# Editing a helical minibinder against very-short-patch-repair endonuclease

A histidine on the N-terminal helix of very-short-patch-repair endonuclease marks the site studied here, offering both a flat ring to pack against and nitrogens for hydrogen bonding. The binder is a two-helix miniprotein of 66 residues. All structures and binding effects described here are inferred by computation, not observed in experiments.

Target sequence: MLSKKLIYQMRSELLSHITDAEIATGNNCARLGYKVIYQQPITTGRKLYFADIYLPDIKTIVECDGGYHFTAKQRRKDGNRSAGIWRLGYHVVRLSNHDARDINKVKAKIDMILRKARGRR

Starting binder sequence: NEEEEIEQALKHEFKVVSLQLREAKKKVAEKKNISDEETKKAAKAAVDELQKKFQEIKEKLMEFMQ

The target helix presents Leu6, Met10, Glu13, Leu14 and His17, while a neighbouring loop and strand carry Arg46 through Phe50. Each trial is compared with the current lead, initially the starting design.

## The face against the target helix

Trial 1 changes binder leucine 21 to asparagine and is predicted to impair binding severely. Leu21, in the first helix, rests against target His17, and the variant has no reliable pose. A polar amide probably covers the ring less well than a hydrocarbon does.

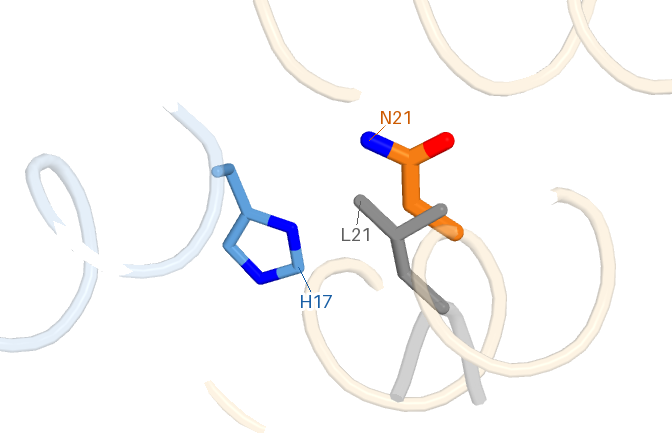
Leucine 21 to asparagine beside target His17, with the old side chain gray, the new one orange and the target blue. In every panel, a dashed line is a polar contact in that particular model; the description keeps to bonds found in a majority of the models.

In trial 2, leucine 21 to phenylalanine and leucine 61 to isoleucine are together predicted to be very harmful. The leucines touch target His17 and, from the second helix, Met10. Both replacements are hydrophobic, so shape may matter, but the pose is uncertain and neither edit can be singled out.

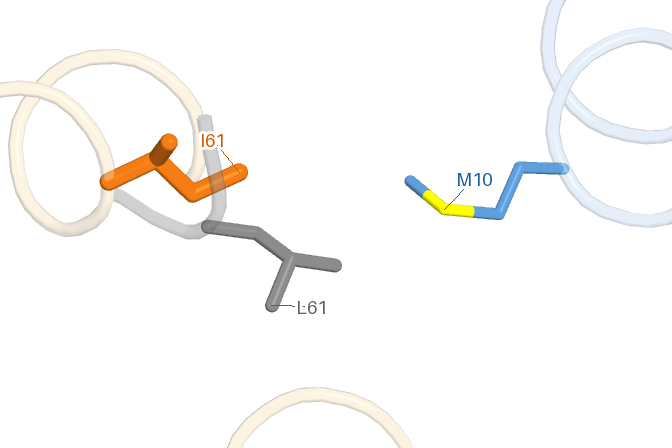
Leucine 61 to isoleucine near target Met10, with the variant overlaid on the earlier pose.

Trial 3 combines phenylalanine 54 to serine with methionine 62 to isoleucine, and the modelled interface deteriorates. On the second helix, Phe54 lies against target Glu13, Leu14 and His17, and Met62 against Tyr49 and Phe50. Packing could suffer at either patch, though the variant cannot be placed with confidence.

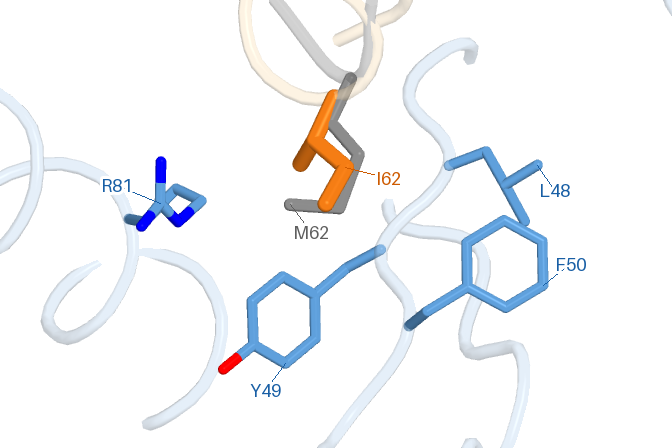
Methionine 62 to isoleucine near target Leu48, Tyr49 and Phe50, overlaid on the earlier pose.

Phenylalanine 54 to leucine, the only edit in trial 4, is predicted to diminish binding sharply. No dependable pose emerges. Hydrophobicity alone seems insufficient here, perhaps because leucine cannot span the surface that the ring covers.

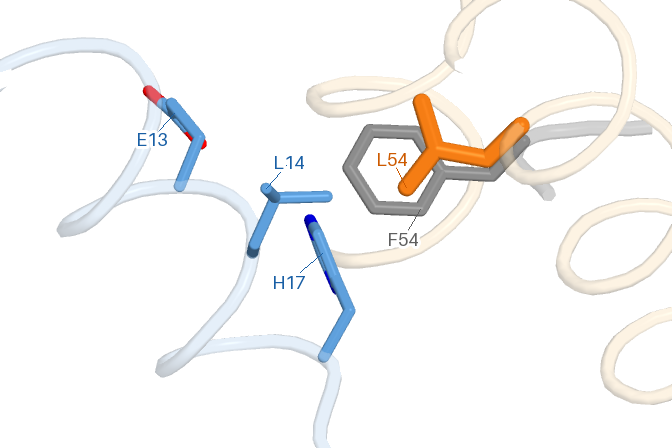
Phenylalanine 54 to leucine with target Glu13, Leu14 and His17.

Trial 5 pairs phenylalanine 54 to leucine with methionine 65 to phenylalanine and is predicted to be harmful. Met65, near the end of the second helix, contacts target Leu2 and Met10. The loss is milder than with Leu54 alone, suggesting that Phe65 partly compensates, but the pose is too uncertain to show how.

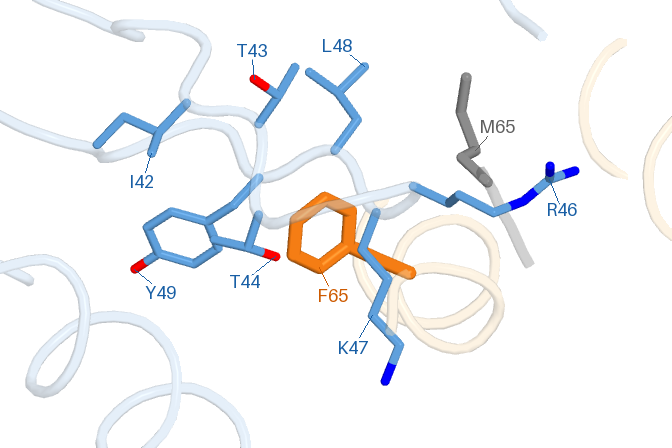
Methionine 65 to phenylalanine near target Thr43, Arg46, Lys47 and Leu48, overlaid on the earlier pose.

With glutamine 51 to alanine and phenylalanine 54 to histidine in trial 6, the modelled interface deteriorates greatly. Binder Gln51 hydrogen-bonds to the backbone of target His17 and touches Thr19. Alanine cannot make that bond, and histidine is smaller and more polar than phenylalanine. Either could explain why the variant finds no clear placement.

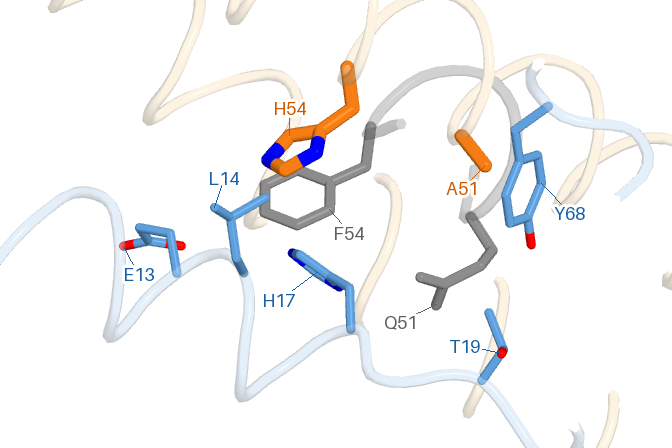
Glutamine 51 to alanine and phenylalanine 54 to histidine with target Glu13, Leu14, His17 and Thr19.

## Around target Met10 and the binder's C-terminus

Trial 7, methionine 65 to glutamine, is predicted to be harmless, without a gain. Gln65 keeps the contact with target Leu2 and loses Met10, which binder Phe14 and Leu61 also cover. The starting design remains the current lead.

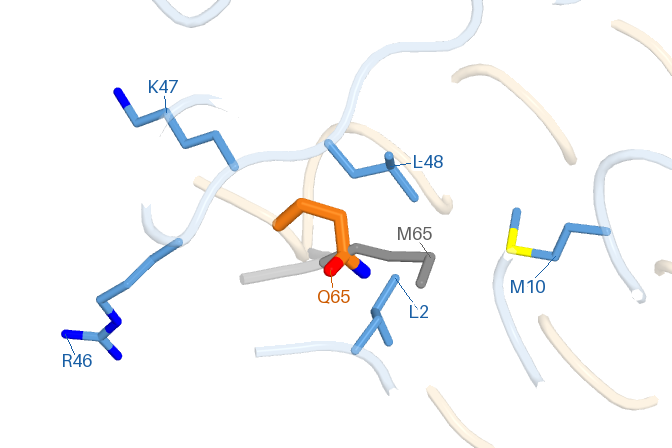
Methionine 65 to glutamine with target Leu2, Met10 and Arg46 through Leu48.

Trial 8 makes two edits, phenylalanine 14 to lysine and methionine 62 to isoleucine, and is predicted to impair binding heavily. Phe14 reaches from the first helix to target Met10, Glu13 and Leu14. Burying a charge there is plausibly costly, but the pose is unresolved and the loss of Met62 may contribute.

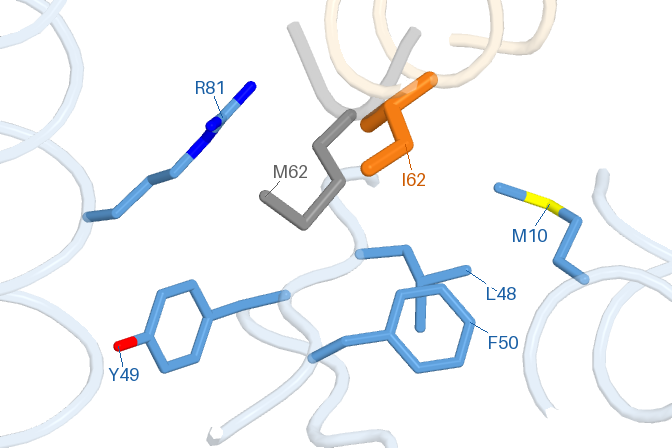
Methionine 62 to isoleucine with target Met10, Leu48, Tyr49 and Phe50.

Lysine 58 to valine, in trial 9, leaves predicted binding about the same and is not kept. On the second helix, Lys58 touches target Leu14, hydrogen-bonds to Gln39 and forms a salt bridge with Asp52. Valine instead meets Met10 and Leu48 in a shifted pose. Binder Ser18 loses its hydrogen bonds to Glu13 and His17, while binder Lys15, Leu19 and Arg22 gain packing there, possibly balancing the losses.

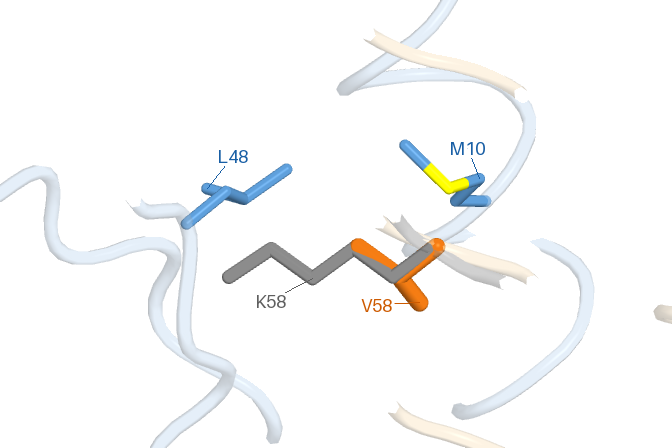
Lysine 58 to valine with target Met10 and Leu48, the old binder overlaid on the new pose.

In trial 10, leucine 61 to phenylalanine is predicted to be neutral and is set aside. The ring retains target Met10 and reaches Leu6, as does binder Glu7. Binder Met65 and Gln66, however, stop packing against Met10 and Arg46, so the extra bulk appears merely to redistribute contacts.

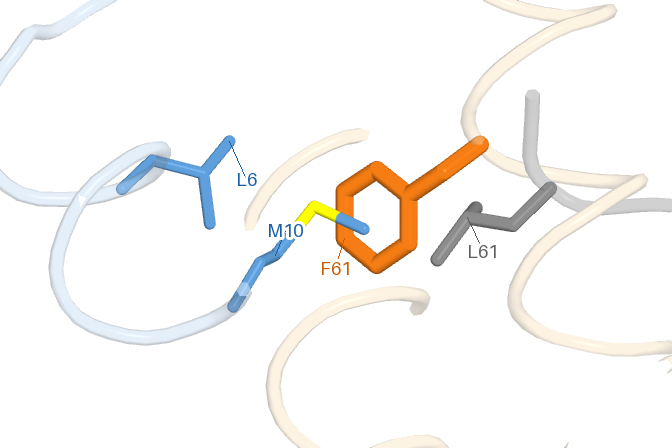
Leucine 61 to phenylalanine with target Leu6 and Met10.

Trial 11 changes glutamine 66 to histidine, and the modelled interface holds steady. This terminal residue still leans on target Arg46 but loses their backbone hydrogen bond, which therefore seems dispensable. The current lead stays unchanged.

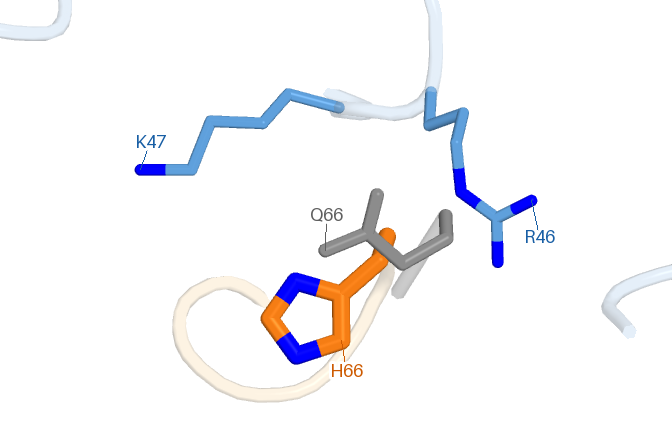
Glutamine 66 to histidine with target Arg46 and Lys47.

## Along the target helix and beside it

Phenylalanine 54 to tyrosine with glutamate 63 to arginine, in trial 12, is predicted to be very harmful. Tyrosine adds a hydroxyl to the ring lying on target Glu13, Leu14 and His17, while arginine reverses a charge next to target Lys77. Crowding and repulsion are both plausible, and no trustworthy pose distinguishes them.

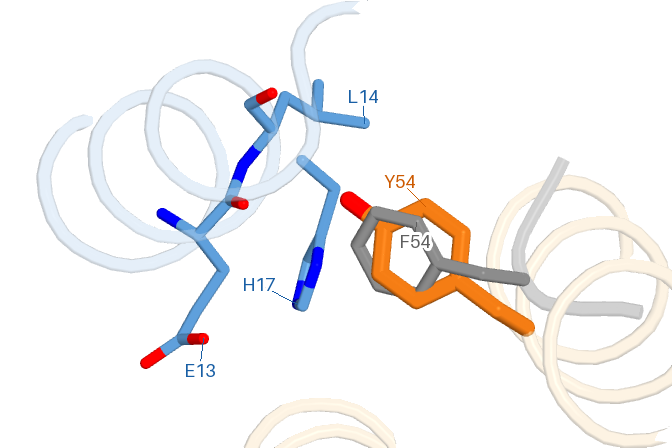
Phenylalanine 54 to tyrosine with target Glu13, Leu14 and His17.

Trial 13, lysine 11 to methionine, is predicted to boost binding greatly. On the first helix, Lys11 touches only target Leu6, whereas Met11 covers Leu6, Gln9 and Met10. A flexible, uncharged side chain probably suits this largely hydrophobic patch better. Binder Lys15 also gains contacts with Gln9 and Glu13, although the salt bridge to target Asp52 and packing against Thr19 and Tyr49 disappear. This variant becomes the current lead.

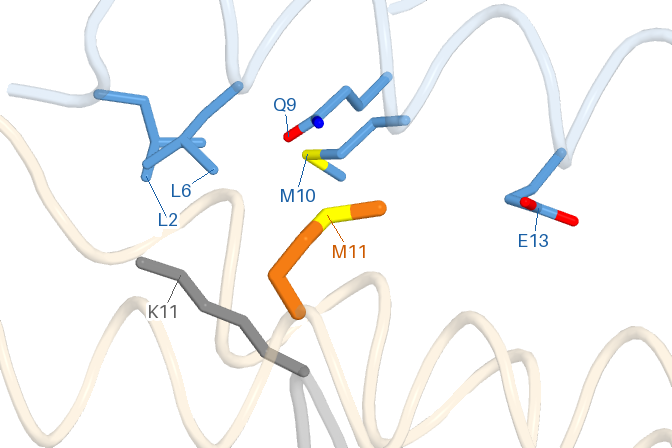
Lysine 11 to methionine with target Leu2, Leu6, Gln9, Met10 and Glu13.

In trial 14, glutamine 51 to tyrosine is predicted to make little difference. Gln51 has no persistent target partner in the current lead, and tyrosine reaches target Tyr68. That aromatic contact apparently adds little, and the edit is dropped.

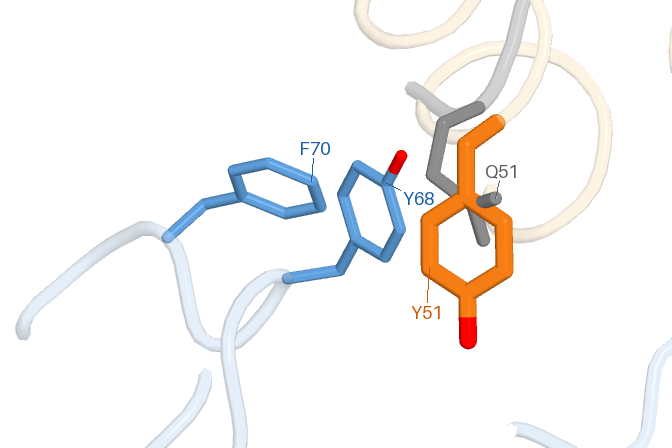
Glutamine 51 to tyrosine with target Tyr68 and Phe70.

## The target's strand and N-terminus

Trial 15 combines glutamine 55 to aspartate with methionine 65 to glutamine, and the modelled interface improves. Gln55, on the second helix, only grazes target Tyr68 and Gln74, and Asp55 has no lasting contact. Met65 by now lies against target Arg46 and Lys47, and Gln65 adds Leu48. Binder Arg22 gains target Ser16, and Phe64 forms a backbone hydrogen bond with target Met1, while binder Phe14 and Phe54 lose some packing. Glutamine may suit these polar surroundings, but it is neutral in trial 7, and neither edit is isolated in this background. Both are carried forward.

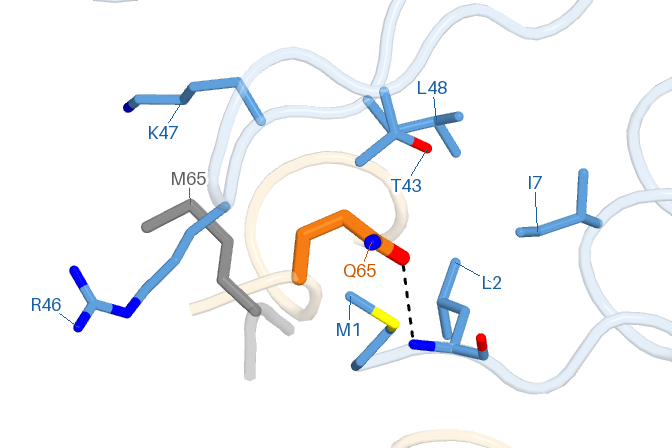
Methionine 65 to glutamine with target Met1, Leu2 and Arg46 through Leu48.

Methionine 62 to serine, in trial 16, is predicted to be harmless but does not displace the current lead. Met62 now contacts target Leu48, Phe50 and Tyr68. Serine keeps only Leu48, hydrogen-bonding to its backbone through both main chain and hydroxyl. These bonds may offset the reduced packing, including that of binder Gln65 against Leu48, and the lost bond to target Met1.

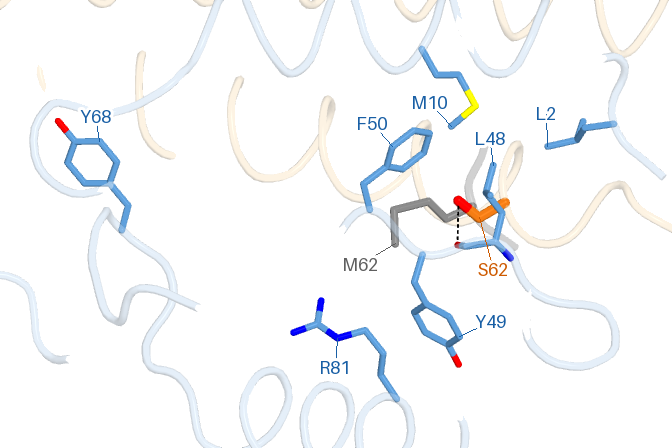
Methionine 62 to serine with target Leu48, Tyr49, Phe50 and Tyr68.

Trial 17 joins methionine 62 to serine with phenylalanine 64 to methionine and is predicted to be helpful. Ser62 again bonds to target Leu48. Phe64 bonds to the backbone of target Met1 and rests on Leu2, whereas Met64 only brushes them. Instead, binder Gln65 reaches Leu2, and Gln66 forms backbone hydrogen bonds with Met1 and Arg46. Since serine alone is neutral, Met64 makes the difference in its company, perhaps by letting the binder's tail settle closer. Both edits are kept.

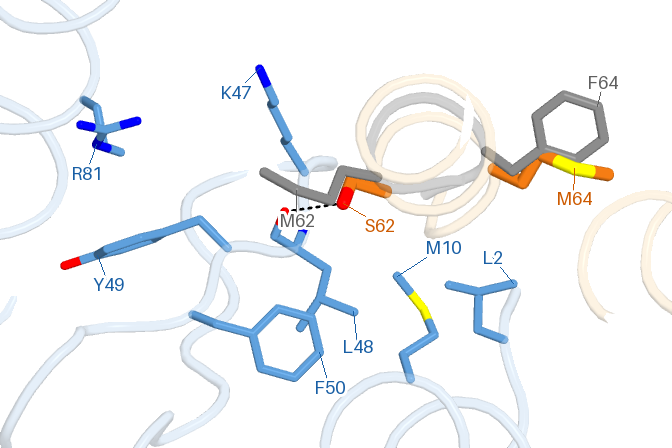
Methionine 62 to serine and phenylalanine 64 to methionine with target Leu2, Lys47, Leu48 and Phe50.

## The whole interface

The best design comes from trial 17 and carries Met11, Asp55, Ser62, Met64 and Gln65. Its interface is confidently modelled, and it is predicted to bind far better than the start.

Final binder sequence: NEEEEIEQALMHEFKVVSLQLREAKKKVAEKKNISDEETKKAAKAAVDELQKKFDEIKEKLSEMQQ

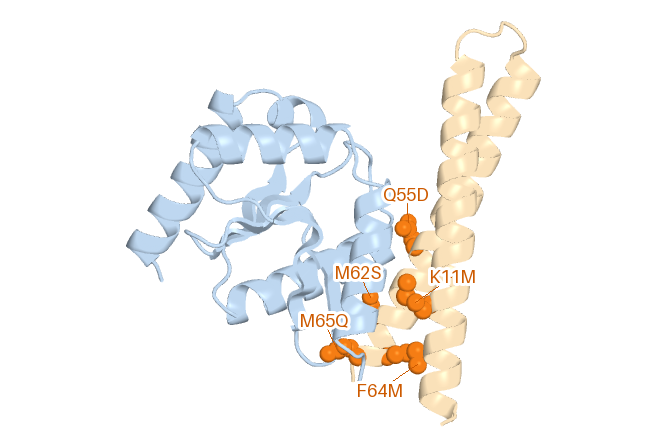
The final complex, with the target pale blue, the binder pale orange and side chains that differ from the start as orange spheres.

The predictions favor hydrophobic cover along the target helix. On the binder, that means methionine at 11 over Leu6 and Met10, phenylalanine at 14 over Met10 and Glu13, phenylalanine at 54 over Glu13, Leu14 and His17, leucine at 21 against His17, and leucine or phenylalanine at 61 against Met10. Binder Ser18, Arg22 and Lys25 supply polar bonds around Glu13 and His17, though no trial edits them.

Near the target's strand and N-terminus, the predictions favor a small hydrogen-bonding residue at 62 together with methionine at 64 and glutamine at 65. Positions 51, 58 and 66 tolerate the single edits tried. The clearest things to avoid are asparagine at 21 and replacement of Phe54, since every variant lacking that residue has weaker predicted binding. Phe21, Lys14, Ile61, Ile62 and Arg63 are also suspect, although each appears only alongside another edit.